Side-chain changes in a nanobody modelled against a Prevotellaceae DUF4878 protein

The starting design was a nanobody (VHH) that sat with all three of its CDR loops against a DUF4878 domain-containing protein from Prevotellaceae. Computation, not experiment, underlies every structure and every effect on binding described here.

Target sequence: MRKLLYFPVLILALACTSAPDAGELAAVAAKGCYDLLIEGKYDDYVAGRYTPDSIPDSYREQLVTNAKMFAGQQQDEHRGIKEVRIVNAKADTARHTAQVFLVFSYGDSTSEEVMVPMVEHRGVWKMK

Starting nanobody sequence: QVQLVETGGGLVQPGGSLRLSCTASGFTYRFYYMNWVRQAPGKGLEWLSSISPAGYFITYADSVKGRFTISRDNAKNTLYLQMNSLQPDDTAVYFCAREENLYSDISFDYWGQGTQVTVSS

Residues are numbered sequentially along each chain, not by an antibody scheme. CDR1 lay mainly on the target's strands. Binder Arg30 hydrogen-bonded to the backbone of target Glu113, and binder Phe31 covered target Phe101, Glu113, Val114 and Met115. Binder Tyr33 rested on target Pro117 and Lys128, with hydrogen bonds to target Arg49 and the Lys128 backbone.

CDR2 reached across to the helices. Binder Ala54 touched target Phe104 and Val114, binder Tyr56 sat among target residues including Tyr34, Tyr45 and Phe70, and binder Phe57 lay against target Arg49 and Leu63. The backbone of binder Ile58 hydrogen-bonded to target Asn66. In CDR3, binder Asn101 met target Gln99 and Met115, while target Lys128 formed a salt bridge with binder Glu99 and hydrogen bonds with the backbones of binder Tyr103 and Asp105. All changes below were made in the binder, and each mutant was compared with the baseline, meaning the best design up to that point.

1. Against the target, the Tyr56→Ala, Leu102→Tyr, Ile106→Pro form was predicted to perform better than the starting design. Binder Tyr56 had contacted target Tyr34, Leu37, Tyr45, Phe70, Ala71, Gln74 and Ile81, whereas alanine reached only Phe70. Binder Leu102 had grazed target Thr97 and Gln99, and its replacement made a backbone hydrogen bond to Thr97. Proline at binder position 106 gave up a marginal contact with target Lys128. Elsewhere, binder Arg30 gained a salt bridge with target Glu113, and binder Pro53 and Phe57 settled onto target Pro117 and Tyr45, respectively. Binder Phe31 lost part of its packing, and binder Tyr33 lost its bond to target Arg49. This comparison could not apportion the gain, and all three changes passed into the new baseline.

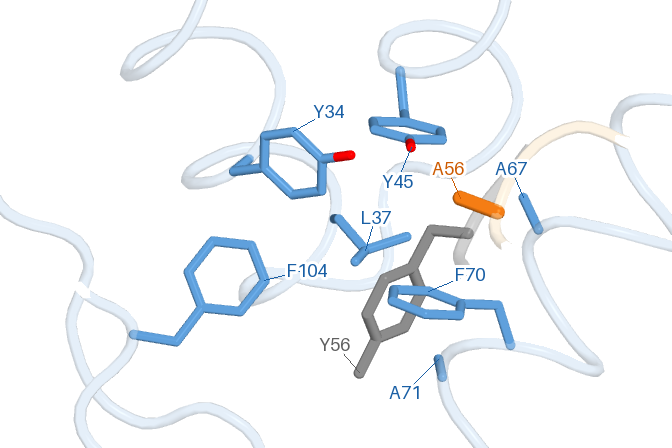
Tyr56→Ala near target Tyr34, Leu37, Tyr45 and Phe70, with the old side chain in gray, the new one in orange and target residues in blue. Dashes in these pictures mark polar contacts in a single prediction; the description keeps to bonds found in a majority of the models.

2. Together, Phe31→Pro, Phe57→Asn and Ser104→His severely compromised predicted affinity for the target. In the baseline, binder Phe31 lay on target Phe101 and Met115, binder Phe57 on target Tyr45, Arg49 and Met127, and binder Ser104 on target Val119. The mutant could not be placed reliably, so its contacts were unknown. Removing aromatic rings from two largely hydrophobic patches was a plausible cause, although no single change could be blamed. The baseline stood.

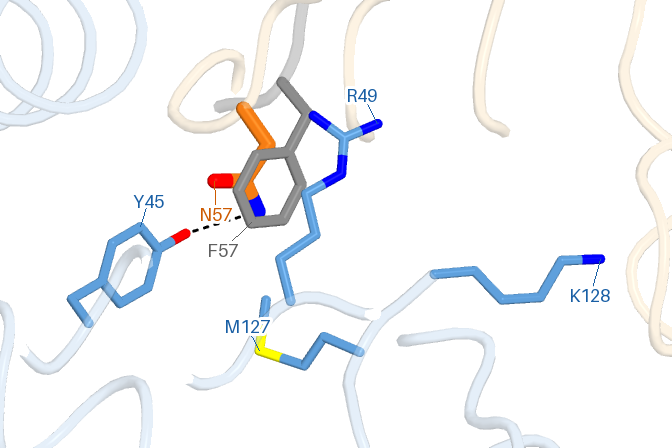
Phe57→Asn beside target Tyr45, Arg49, Met127 and Lys128.

3. Phe31→Val, Ala54→Val and Ala56→Trp were computed jointly against the baseline, and the outcome was strongly negative for binding. Both binder alanines had touched target Phe70, so the mutant added bulk beside that helix while shrinking the side chain that covered target Phe101 and Met115. No dependable bound arrangement emerged. Crowding in CDR2, lost packing in CDR1 or both may have been responsible, and the mutant was set aside.

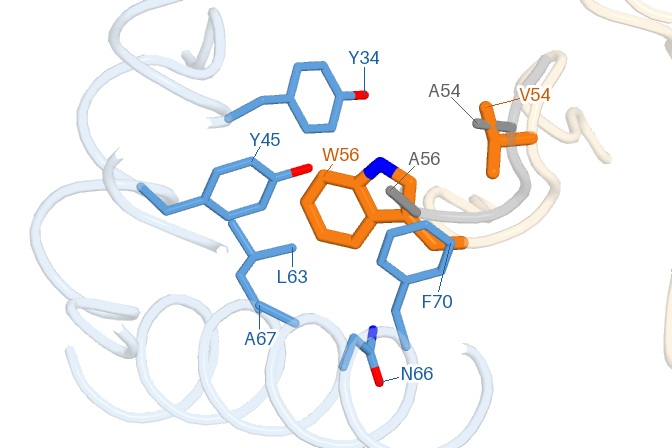
Ala56→Trp and Ala54→Val with target Tyr34, Tyr45, Asn66 and Phe70.

4. Against the target, the Ala56→Tyr variant was predicted to perform far worse than the baseline. Where alanine had touched only target Phe70, tyrosine also reached target Tyr34, Leu37, Ala71, Gln74 and Ile81 and made a backbone hydrogen bond to target Tyr45. Some starting contacts returned, including the bond from binder Tyr33 to target Arg49. However, binder Pro53 left target Pro117, and binder Phe57 left target Tyr45 and Met127. Fitting the large ring among the helices seemed to cost the rest of CDR2 its seating. Ala56 was retained.

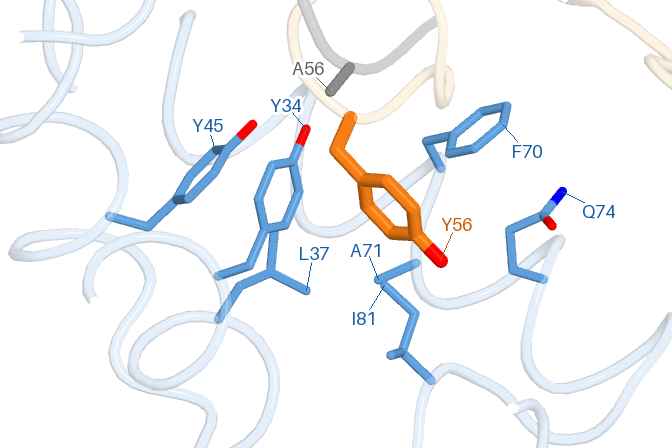
Ala56→Tyr among target Tyr34, Leu37, Tyr45, Phe70, Ala71, Gln74 and Ile81.

5. The Tyr102→Leu form performed worse against the target than the baseline in the prediction. Either residue made the backbone hydrogen bond to target Thr97, so that bond did not require tyrosine. The contacts did not explain the difference, and Tyr102 stayed.

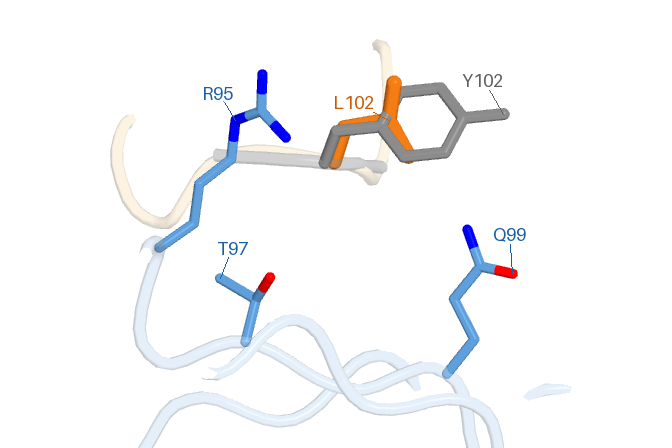
Tyr102→Leu next to target Arg95, Thr97 and Gln99.

6. The Ser104→Phe change boosted predicted affinity for the target. Serine had touched only target Val119, on a strand, whereas phenylalanine kept that contact and extended to target Tyr50, in a loop. Binder Tyr33 also regained its hydrogen bond to target Arg49. The ring probably covered nonpolar surface that a short, polar side chain could not span. Binder Phe104 was carried into the baseline.

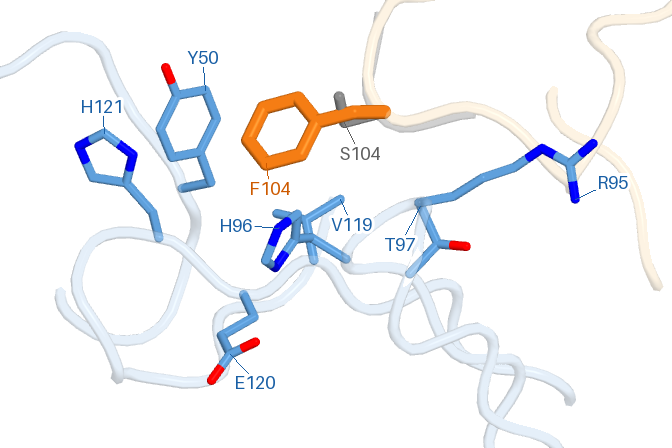
Ser104→Phe with target Tyr50, Val119 and neighbouring residues.

7. Ala56→Tyr was computed against this updated baseline, with a strongly negative outcome for binding. Beyond target Phe70, the ring contacted target Tyr34, Leu37, Tyr45, Ala71, Gln74 and Ile81, and binder Asn101 gained a hydrogen bond to target Gln99. Meanwhile, binder Ala54 lost target Phe70, and the salt bridge between binder Glu99 and target Lys128 broke. The losses differed from those in mutant 4, but both cases suggested that extensive local packing came at the expense of the fit elsewhere. Alanine was again kept.

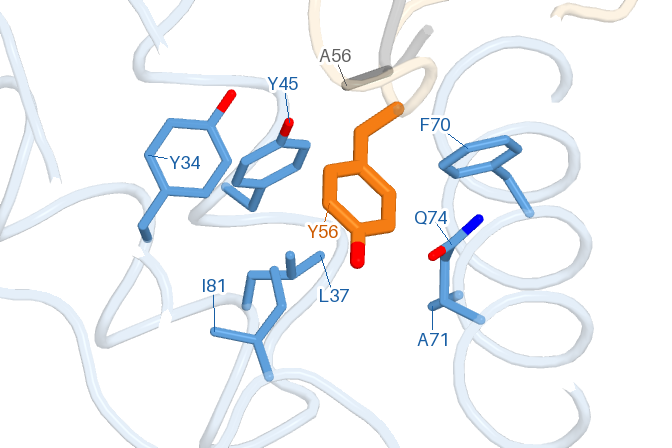
Ala56→Tyr with target residues including Tyr34, Tyr45, Phe70 and Gln74.

8. Against the target, the Ala56→Leu variant was modelled as performing far worse than the baseline. Alanine had rested on target Phe70, but with leucine the nanobody had no well-defined position on the target. A branched aliphatic group had thus fared poorly, as an aromatic one had, which pointed to size as the likely limit at binder position 56 despite its hydrophobic surroundings. The change was not adopted.

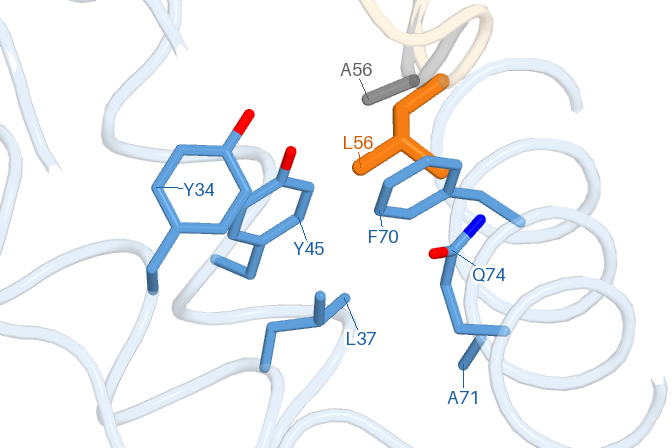
Ala56→Leu, laid onto the earlier design's pose, near target Tyr34, Leu37, Tyr45 and Phe70.

9. The Pro53→Ala, Asn101→Ser, Phe104→Asp form was predicted to perform far worse against the target than the baseline. Binder Pro53 had lain against target Pro117, binder Asn101 against target Gln99 and Met115, and binder Phe104 against target Tyr50 and Val119. The mutant complex was too uncertain to interpret. Each change reduced a contacting side chain, and aspartate also brought a charge to a mostly nonpolar patch, so any of them could have contributed. The baseline was unchanged.

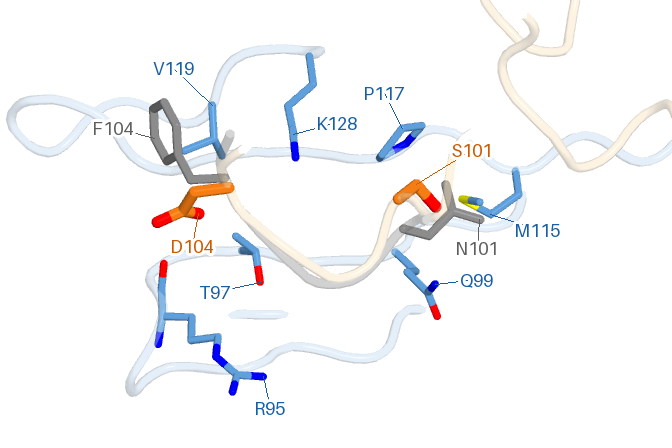
Phe104→Asp and Asn101→Ser with target Gln99, Met115, Pro117 and Val119.

10. The combination of Thr59→Lys, Asn101→His and Tyr102→Ser sharply reduced computed affinity for the target. In the baseline, binder Thr59 touched target Tyr59, binder Asn101 sat against target Gln99 and Met115, and the backbone of binder Tyr102 bonded to target Thr97. No trustworthy placement was obtained for the mutant. The longer lysine or bulkier histidine may have fitted poorly, but their effects could not be separated from the loss of tyrosine. None of the changes was kept.

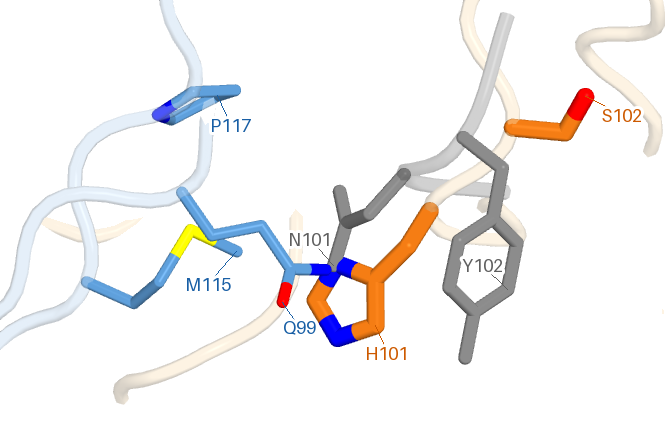
Asn101→His and Tyr102→Ser near target Gln99, Met115 and Pro117.

11. Computed against the baseline, Arg30→Ser with Ala54→Gly and Phe57→Val was strongly negative for binding. Binder Arg30 had held target Glu113 through a salt bridge and a bond to its backbone. Binder Ala54 had touched target Phe70, and binder Phe57 had covered target Tyr45, Arg49 and Met127. The smaller residues presumably sacrificed both charge pairing and packing, although how this mutant sat remained unresolved. The baseline was retained.

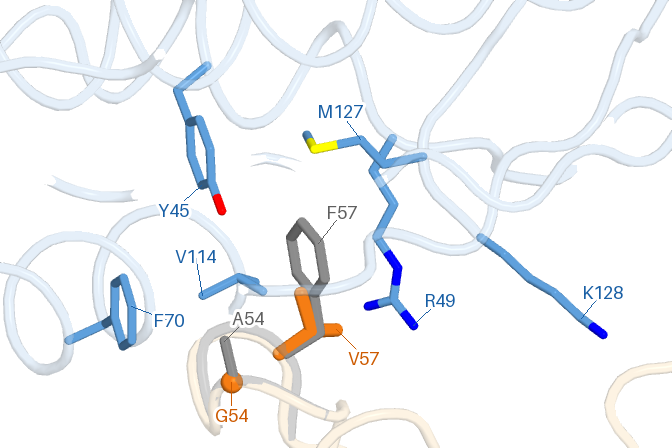
Phe57→Val and Ala54→Gly, laid onto the earlier design's pose, with target Tyr45, Arg49, Phe70, Val114 and Met127.

12. Against the target, the Tyr33→Asp, Ala54→Ile, Phe104→Asp variant was predicted to perform far worse than the baseline. Binder Tyr33 had linked target Arg49, Pro117 and Lys128, binder Ala54 had met target Phe70, and binder Phe104 had bridged target Tyr50 and Val119. New contacts could not be assigned with confidence. Even with basic target residues nearby, aspartate probably lacked the reach and flat surface of either ring, and the role of isoleucine was unclear. The mutant was discarded.

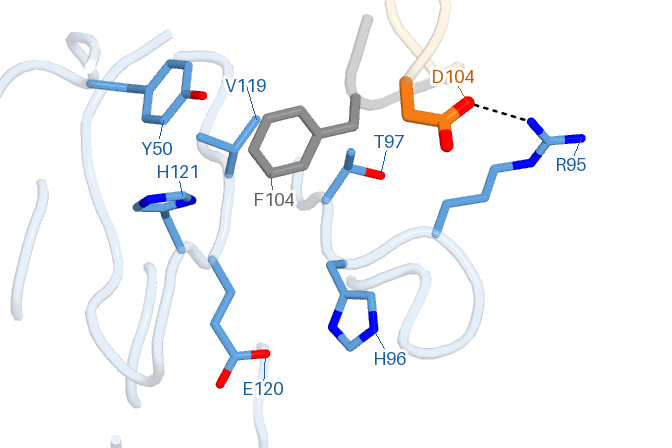
Phe104→Asp beside target Tyr50, Arg95, Val119 and Glu120.

13. The Asn101→Ser, Tyr102→Ser, Phe104→Asp form was modelled as performing far worse than the baseline. Binder Ser101 left target Gln99 and Met115 and only brushed target Lys128, while the backbone bond from binder position 102 moved from target Thr97 to Lys128. Binder Asp104 made no lasting contact in place of those with target Tyr50 and Val119. Binder Tyr103 lost target Arg95, binder Tyr33 lost its bond to target Arg49, and binder Ala54 shifted from target Phe70 to Val114. Together, the changes appeared to loosen CDR3 from the strands, and they were not carried forward.

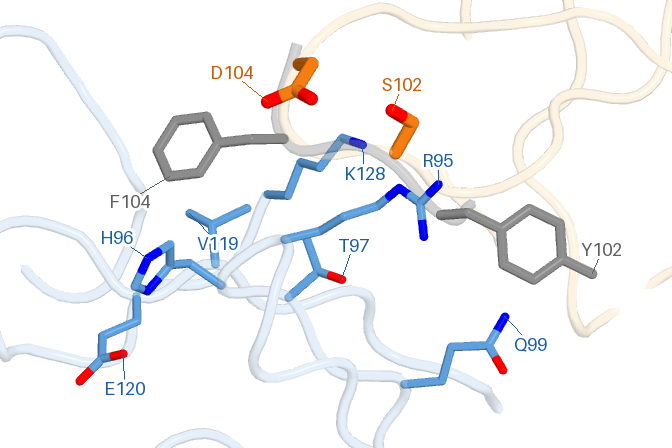
Phe104→Asp and Tyr102→Ser with target Arg95, Thr97, Gln99, Val119 and Lys128.

14. The Ala54→Val change raised predicted affinity for the target. Alanine had touched target Phe70 alone, whereas valine reached both that helix residue and target Val114 on a strand, with no contacts lost elsewhere. Its extra methyl groups probably filled a small hydrophobic gap. The same change had been part of mutant 3, which suggested that its companions there, or the combination, had caused that decline. Val54 joined the baseline.

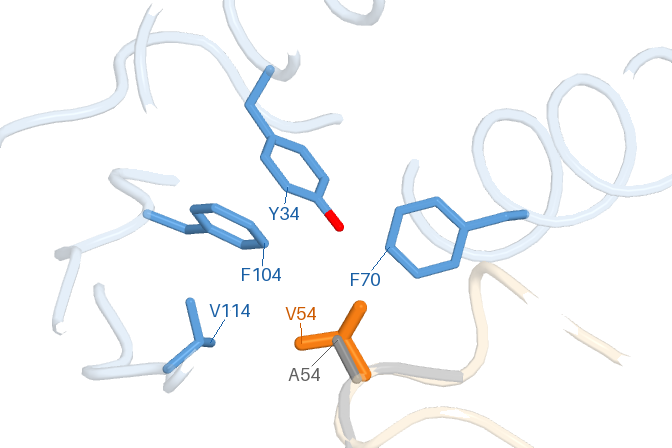
Ala54→Val among target Tyr34, Phe70, Phe104 and Val114.

15. Phe57→Val, Tyr103→Asp and Asp105→Trp, computed together against the baseline, gave a strongly negative outcome for binding. Binder Val57 still touched target Arg49 but no longer reached target Tyr45 or Met127. Binder Asp103 exchanged packing against target Arg95 for a salt bridge and kept its backbone bond to target Lys128. Binder position 105 traded a glancing contact with target Lys128 for one with target Tyr50, and binder Asn101 lost target Gln99. The new charge pair apparently did not offset the lost aromatic packing, although no change was tested separately. The baseline stood.

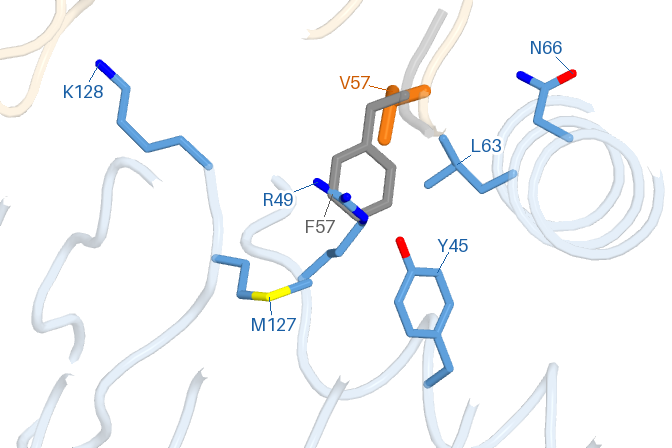
Phe57→Val near target Tyr45, Arg49, Leu63 and Met127.

The best design overall was mutant 14, which differed from the start by Ala54→Val, Tyr56→Ala, Leu102→Tyr, Ser104→Phe and Ile106→Pro. It was predicted to bind far better than the starting design, and its interface was modelled with confidence.

Final nanobody sequence: QVQLVETGGGLVQPGGSLRLSCTASGFTYRFYYMNWVRQAPGKGLEWLSSISPVGAFITYADSVKGRFTISRDNAKNTLYLQMNSLQPDDTAVYFCAREENYYFDPSFDYWGQGTQVTVSS

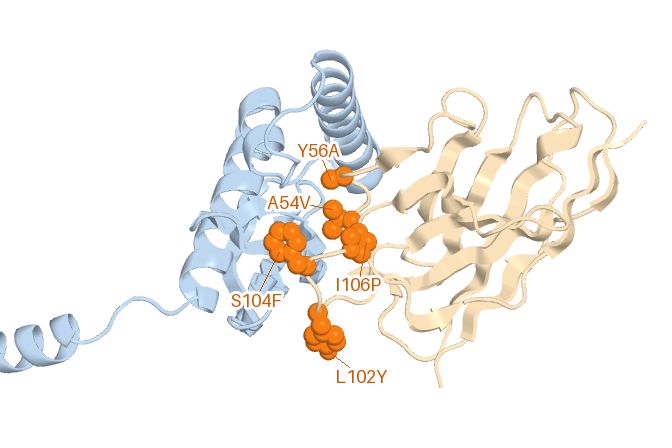
The whole final complex, with the target in pale blue, the binder in pale orange and the side chains that differ from the start as orange spheres.

The predictions favored a binder whose side chains matched the room available on this target, and single changes gave the firmest evidence. In CDR2, they favored a small residue, alanine, at binder position 56 against target Phe70, and a modestly larger hydrophobic one, valine, at binder position 54 between target Phe70 and Val114. In CDR3, they favored phenylalanine at binder position 104 across target Tyr50 and Val119, and tyrosine over leucine at binder position 102. The contribution of binder Pro106 was never isolated.

The rest of the favored interface included binder Arg30 at target Glu113, the acidic binder Glu99 paired with target Lys128, binder Pro53 on target Pro117, and binder Asn101 against target Gln99 and Met115. It also kept the binder's aromatic rings: Phe31 on the strand surface around target Met115, Tyr33 between target Arg49 and Lys128, Phe57 over target Tyr45, Arg49 and Met127, and Tyr103 along target Arg95. Mutants that replaced these rings with smaller or charged residues, or put aspartate at binder position 104, were all predicted to bind far worse, though each carried other changes too. The clearest thing to avoid was bulk at binder position 56, even when it added contacts of its own.